A nanobody against tRNA (guanine-N(7)-)-methyltransferase

The binder covers a largely helical surface of tRNA (guanine-N(7)-)-methyltransferase, along with neighboring loops and the end of the chain shown. Hydrophobic side chains lie among charged ones there, and the nanobody meets them mainly through CDR2 and CDR3.

Target sequence: MGKDKLRKFAEVSTFKNVVQLDEGKDLKGKWGSQHFGNNNPIVLELACGKGEYTVNLAKLFPQKNFIGIDYKGNRIWRGAKTALEEGIDNVGFLRIQIETILEHFEENEVDEIWITFPDPQPQDSREKKRLTNPKFLERYQYIMKPDGLMHLKTDNDGFYAYTLDQIDVLGLTKEAQTDDLYHSELVDDVLSIKTYYEKKYLAHNKNINYVRWTFKK

Starting nanobody: EVQLVESGGGLVQPGGSLRLSCAASGRTLEDYHWAWFRQAPGQEREFVAGILGLVDFPLYADSVRGRFTNSRDNSKNTLYLQMNSLRAEDTAVYYCAAVSAFGGRRRFRPESMEYWGQGTLVTVSS

Here is the predicted structure of the unmutated complex.
Amino acid sequence: MGKDKLRKFAEVSTFKNVVQLDEGKDLKGKWGSQHFGNNNPIVLELACGKGEYTVNLAKLFPQKNFIGIDYKGNRIWRGAKTALEEGIDNVGFLRIQIETILEHFEENEVDEIWITFPDPQPQDSREKKRLTNPKFLERYQYIMKPDGLMHLKTDNDGFYAYTLDQIDVLGLTKEAQTDDLYHSELVDDVLSIKTYYEKKYLAHNKNINYVRWTFKK
Amino acid sequence: EVQLVESGGGLVQPGGSLRLSCAASGRTLEDYHWAWFRQAPGQEREFVAGILGLVDFPLYADSVRGRFTNSRDNSKNTLYLQMNSLRAEDTAVYYCAAVSAFGGRRRFRPESMEYWGQGTLVTVSS
């Protein structure tokens, strides 16, 4: 681990807006009341990376609570520090492996989940690692409210197609989709927010895929 | 079609242990969320423990957490409830129940369960 990664990792442990590993288990069912101090809707961003998208969502919706989830403490350092420096109190971060999410959230605790530019895991042998495979979807359904809303933004056509197939096979309700987000009628204040990944690495002409769905049948 | 048969009930002293089994047939355990409910005389059925279908994740009511262990054995198509440190208030008929994964309104409510066993009586008495 490089010196910069080690420094960021160590500094993250001092941040009041970052909850790590087993610490988050005490917040199960209590994120609103004990972490945020309110009963506002709870929104997750899975695999949030640097967490800048999480912070930008929180700025746009001060009446919602946002939690960016990633395992890499040196990555979430950026968003967590930005939120502290700017006094943004409706955003926090949870450092866990997403596979353990049921240990940190209670049934019906979460209103929305965002998956933004996930690692696509394109090899068939790595399907169990895709964040929209059936085991992950079962975990999300358990922690989400019955009307909870799932969102996927990705530049990867294979992951997008895979996710659409899972929605169809499981009989879930797709509310909107596009394979060209920024030229679609779906674009609004929320969907126009670009991630760090989009700004830095998607040079030109790459269409962004988007789908939102619920667990209703 | 899912069929559920509970066994393992009986009389046990306070502080004792009992292991309940639920033999499932007709479908694989992974297609369903599974639960144990109990009903004492004059009471409504109440949730005791559950297991999510695909992720095999156990869930517990507050009144039994730390004392009961919920598990399953896919090779035997059987669910287990290990009950330790039993108390008089644990006396009830225990039911195994199932509901389709990705279906239903509220999970682990009696009205949401699609299939029920016939029950097995547990009596905790000195």

Every structure and binding effect here is computed by a predictive model, not measured. Numbering runs sequentially along each chain, without an antibody scheme. Edits are always in the binder, and each design is compared with the reference, the best so far, which is initially the starting nanobody.

What does F102->H do in CDR3? The phenylalanine rests against the target's L137, E138, Q141, L170 and F215, and its backbone hydrogen bonds to Q141. The edit is predicted to be severely damaging, and no reliable bound arrangement emerges. Histidine keeps a ring but is smaller and more polar, probably a poor match for this hydrophobic patch.

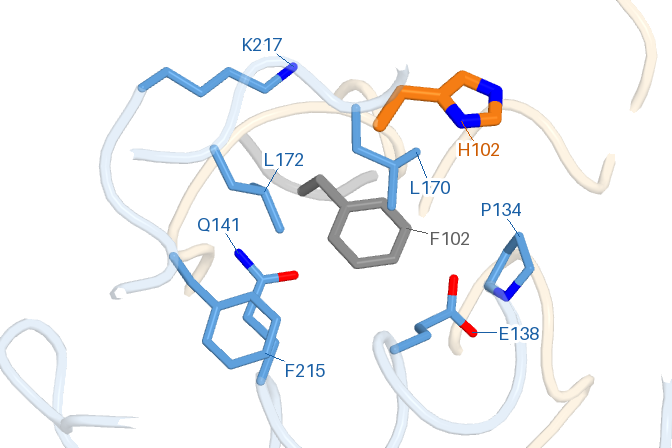
F102->H laid onto the reference pose near target Q141, L170 and F215, with the old side chain gray, the new one orange and target residues blue. In every panel, a dashed line is a polar contact in that particular model; the text follows the consensus of the predictions, so the two can differ.

How does V55->W fare in CDR2? The valine touches target K135 and R139, with a backbone hydrogen bond to E138. This design is strongly disfavored by the calculation, which cannot place it with confidence. Tryptophan may be too large to fit where the loop runs so close to the helix.

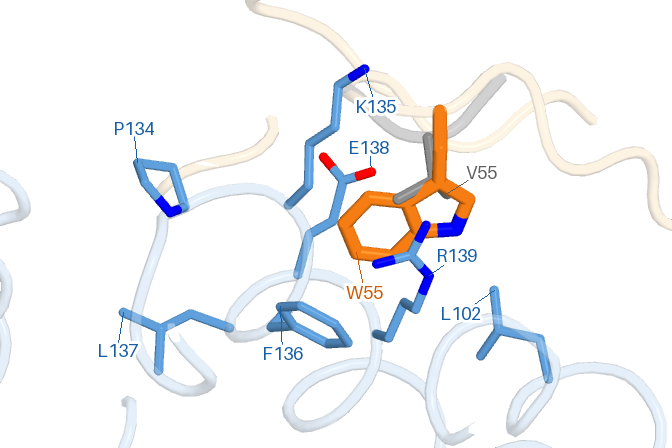
V55->W laid onto the reference pose near target K135, E138 and R139.

What follows from F102->I + G103->A? The phenylalanine occupies the patch around target L137, L170 and F215, while the glycine grazes Q141 and K217. The pair is expected to reduce affinity. Isoleucine only skims L170 and K217, alanine brushes K217, and the binder's R107 loses its hydrogen bond to the Q141 backbone. Poorer filling of the patch is a plausible cause, though the two edits cannot be separated.

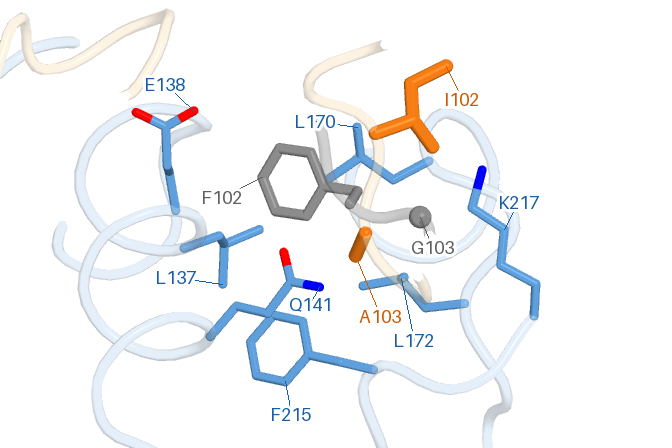
F102->I + G103->A near target L137, Q141, L170, F215 and K217.

What happens with V55->Y, again replacing the valine beside target K135 and R139? It is predicted to weaken binding greatly, leaving no dependable pose. Tyrosine and tryptophan give the same result, which suggests little room for a large aromatic ring.

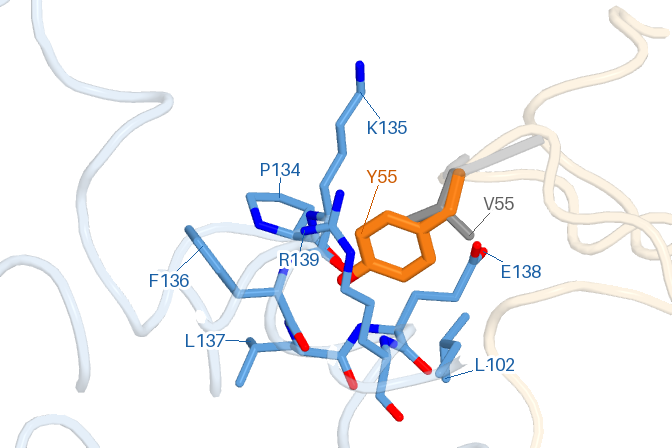
V55->Y laid onto the reference pose near target K135, E138 and R139.

What is the effect of L52->M, where the CDR2 leucine leans on target Y142? The edit is predicted to be tolerated, with essentially no change, and the reference stays. Methionine keeps Y142 and also reaches target L102 and E138. The binder's G53 gains a backbone hydrogen bond to E138, and V55 now lies against that residue. A similar hydrophobic side chain apparently serves equally well, and the extra contacts bring no clear benefit.

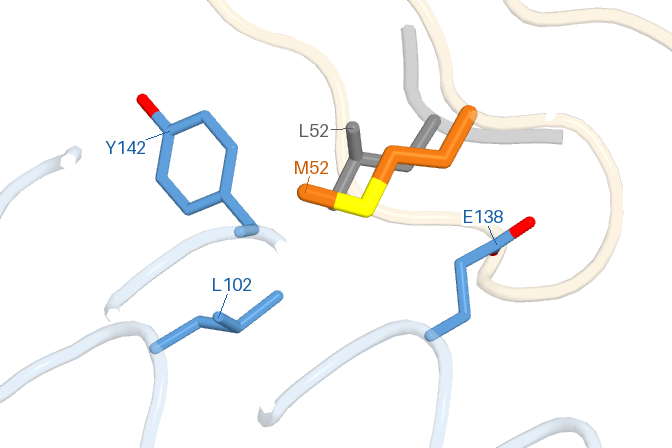
L52->M near target L102, E138 and Y142.

What about L52->G, which removes the side chain touching target Y142? Affinity is expected to fall sharply, and the model finds no convincing complex. Since leucine and methionine both serve, the position probably needs hydrophobic bulk. Glycine may also loosen the loop.

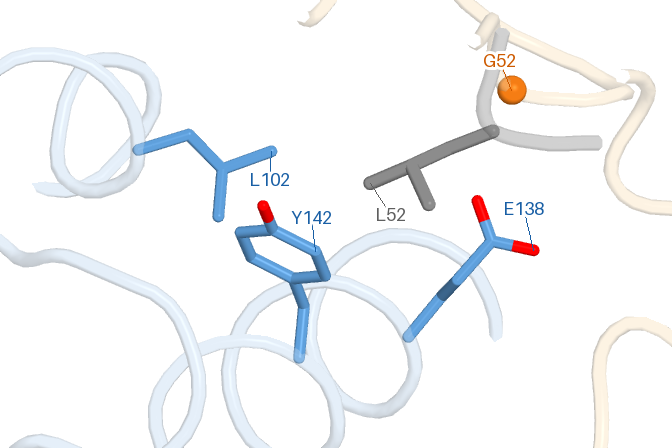
L52->G laid onto the reference pose near target L102, E138 and Y142.

How does L54->G compare? This CDR2 leucine sits against target P134, K135 and E138, and its backbone hydrogen bonds to E138. The edit is heavily disfavored by the calculation and yields no trustworthy pose. Glycine could still offer the backbone bond, so the likely loss is the leucine's nonpolar fit against the helix.

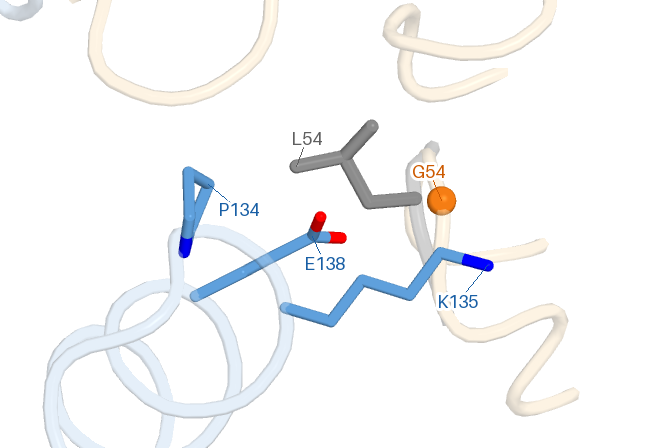
L54->G near target P134, K135 and E138.

What does R107->P do in CDR3? The arginine lies along target Q141 and Y142 and hydrogen bonds to their backbones. The edit is predicted to be advantageous, and this design becomes the reference. Proline gives up those bonds but still touches Y142, while the binder's R106 gains a salt bridge with target E107. Proline's restricted backbone may hold the loop in a shape that presents this neighboring arginine.

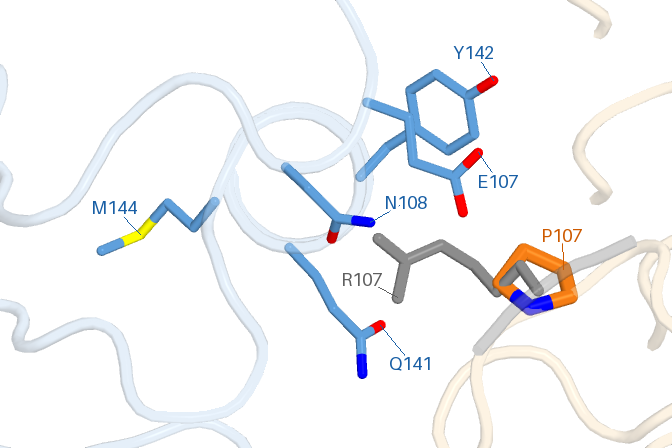
R107->P near target E107, Q141 and Y142.

What comes of F57->E, replacing the CDR2 ring that covers target L102 and E103? It is predicted to weaken binding, so it is dropped. The glutamate trades those contacts for a salt bridge with R139, and the binder's L52 picks up contact with E138. An exposed charge pair probably cannot repay the lost hydrophobic cover, particularly with the acidic E103 nearby.

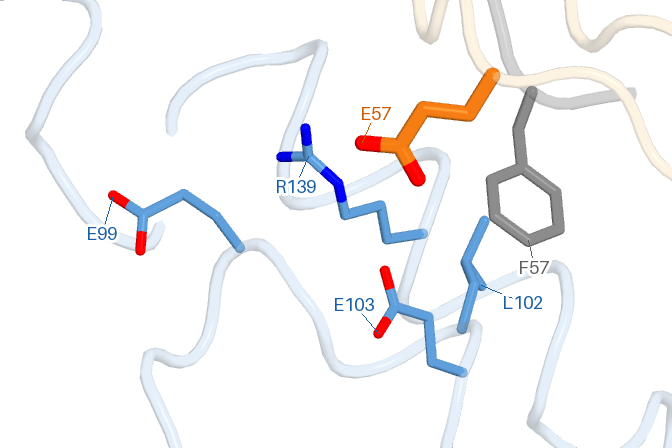
F57->E near target L102, E103 and R139.

How does A101->V fare, at a CDR3 alanine that only grazes target E138? It is expected to enhance affinity and joins R107->P in the reference. Valine makes the same faint contact, while the binder's R106 gains a hydrogen bond to target N108. The contacts at the edited position do not explain the gain, which may come indirectly from loop shape.

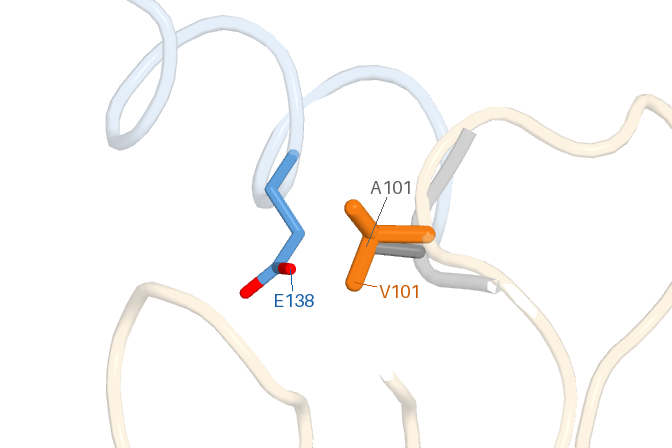
A101->V near target E138.

What follows from D31->S + G104->E? The CDR1 aspartate has no lasting contact with the target, and the CDR3 glycine lightly touches F215 and K217. The pair is favored by the calculation, and both edits enter the reference. Serine remains out of steady contact, whereas glutamate lies against K217 and hydrogen bonds to its backbone. The binder's G103 gains a backbone hydrogen bond to Q141 and R106 settles against target E107, although F102 no longer rests on Q141. The new hold on K217 is a plausible explanation, but neither edit is tested alone.

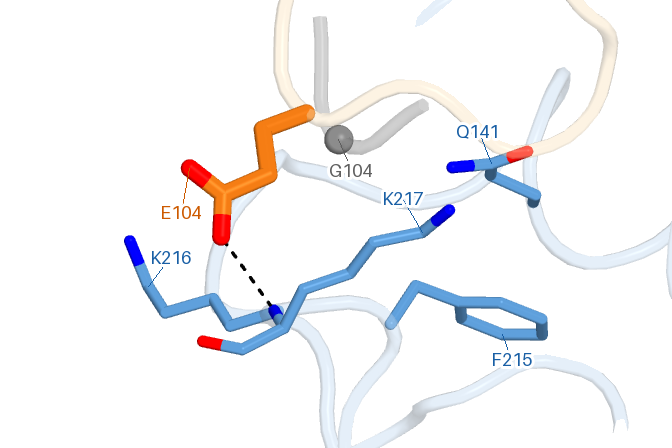
G104->E near target Q141, F215, K216 and K217.

What happens with F57->V, where the phenylalanine spans target L102 and E103? The edit is predicted to be damaging and is not kept. Valine retains L102 but loses E103. Taken with the glutamate result, this suggests that the site benefits from both the size and the nonpolar face of the ring.

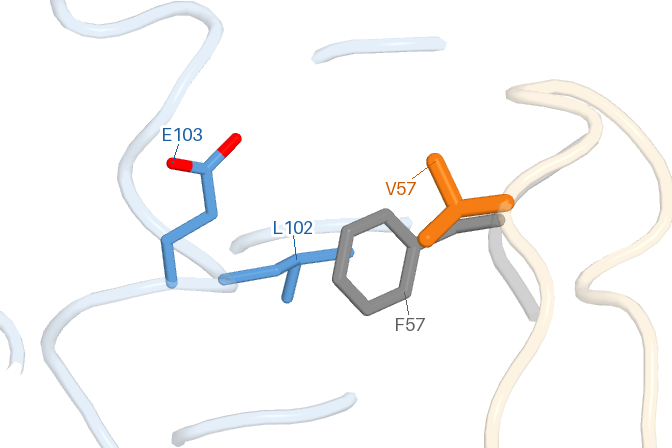
F57->V near target L102 and E103.

What is the effect of P107->V? In the current reference, the proline makes only light contact with target E107 and Y142. The edit is expected to reduce affinity, so proline stays. Valine brushes only E107, and the binder's L54 loses its contact with K135. Proline outperforms both arginine and valine while touching little, consistent with a role in shaping the loop.

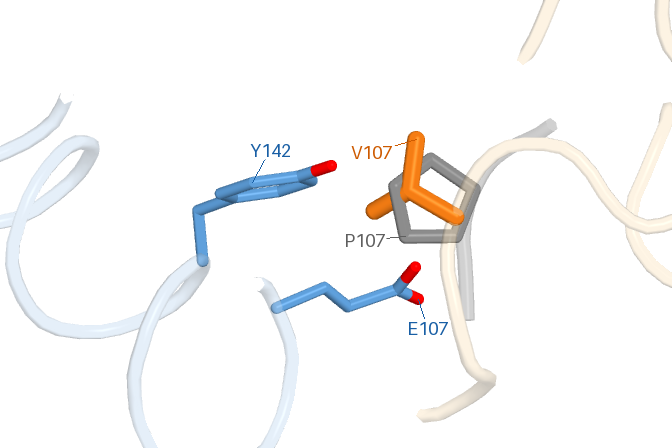
P107->V near target E107 and Y142.

How does L54->N compare with the leucine nestled against target P134, K135 and E138? It is predicted to be very damaging, with no reliable pose to inspect. Asparagine is close to leucine in size but polar. Alongside the glycine result, this points to a need for nonpolar bulk against the proline and the hydrocarbon parts of the lysine and glutamate.

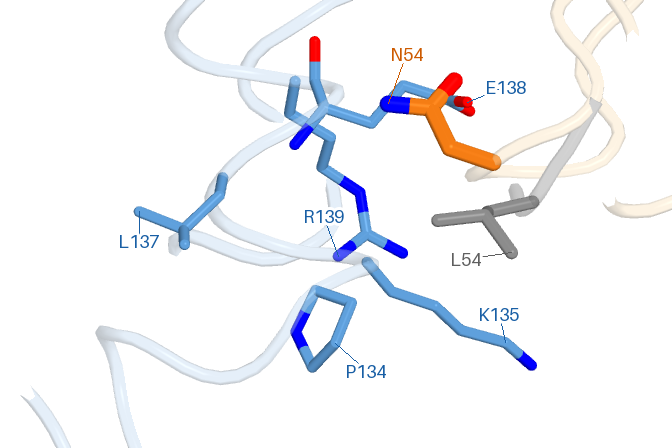
L54->N laid onto the reference pose near target P134, K135 and E138.

What does L52->M + G53->L do? The leucine touches target Y142, and the adjacent glycine grazes E138. The pair is predicted to weaken binding greatly and is set aside. Methionine again reaches target L102, E138 and Y142, and the new leucine forms a backbone hydrogen bond to E138. In CDR3, however, F102 loses contact with P134 and E104 loses its bond to the K217 backbone. Because L52->M alone is neutral on an earlier reference, G53->L is the likelier cause, perhaps through crowding that shifts the binder.

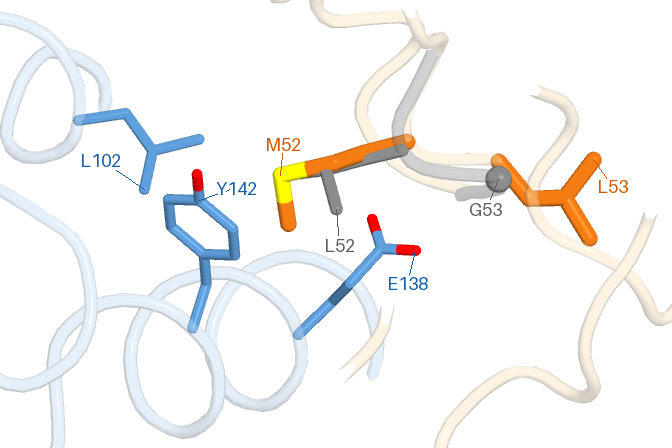
L52->M + G53->L near target L102, E138 and Y142.

What comes of L59->T, at another CDR2 leucine resting on target Y142? It is predicted to be tolerated, with no clear difference, and the reference is retained. Threonine only brushes Y142, and the binder's R106 no longer lies snugly against target E107. Position 59 seems to contribute little, perhaps because L52 and F108 also cover the tyrosine.

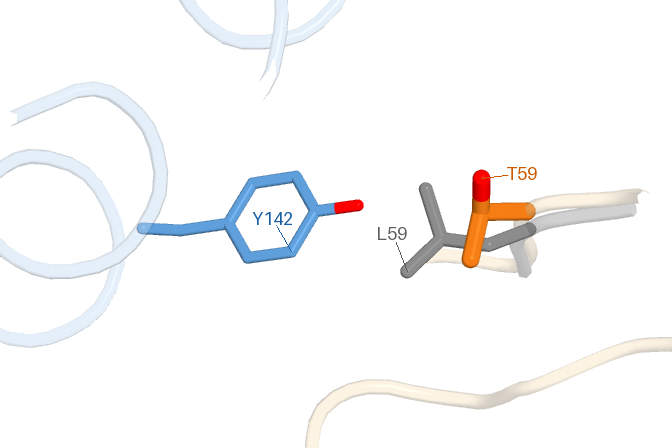
L59->T near target Y142.

The best design overall carries D31->S + A101->V + G104->E + R107->P. It is strongly favored over the start by the calculation, and its interface is modelled with confidence.

Final nanobody: EVQLVESGGGLVQPGGSLRLSCAASGRTLESYHWAWFRQAPGQEREFVAGILGLVDFPLYADSVRGRFTNSRDNSKNTLYLQMNSLRAEDTAVYYCAAVSVFGERRPFRPESMEYWGQGTLVTVSS

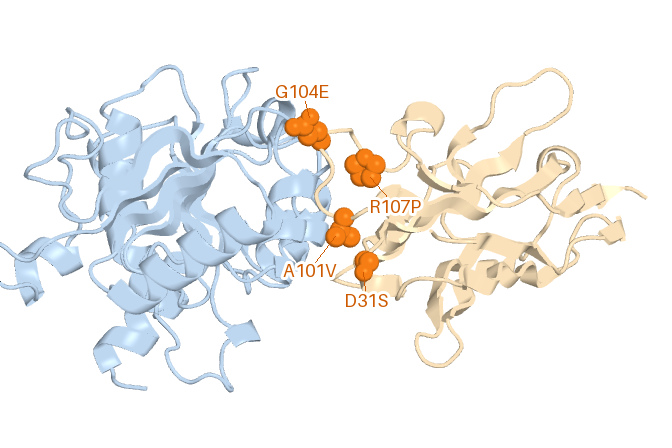
The whole final complex, with the target pale blue, the binder pale orange and the side chains that differ from the start as orange spheres.

For this target, the predictions favor hydrophobic side chains fitted closely around the helix running from P134 to Y142. In the binder's CDR2, that means leucine or methionine at 52 against Y142, leucine at 54 against P134 and K135, compact valine at 55, and phenylalanine at 57 over target L102 and E103. The backbone at binder positions 54 and 55 hydrogen bonds to E138, while position 59 can accept threonine.

In CDR3, the predictions favor phenylalanine at 102 against target L137, L170 and F215, with valine at 101 and proline at 107, both probably acting through loop shape. Polar contacts complete the modelled interface: binder G103 bonds to Q141, E104 (introduced together with S31) holds K217, and R106 and R109 pair with target E107. The calculations argue against large aromatics at binder position 55, glycine at 52 or 54, polar replacements at 54, 57 or 102, shrinking the ring at 57, and probably added bulk at 53.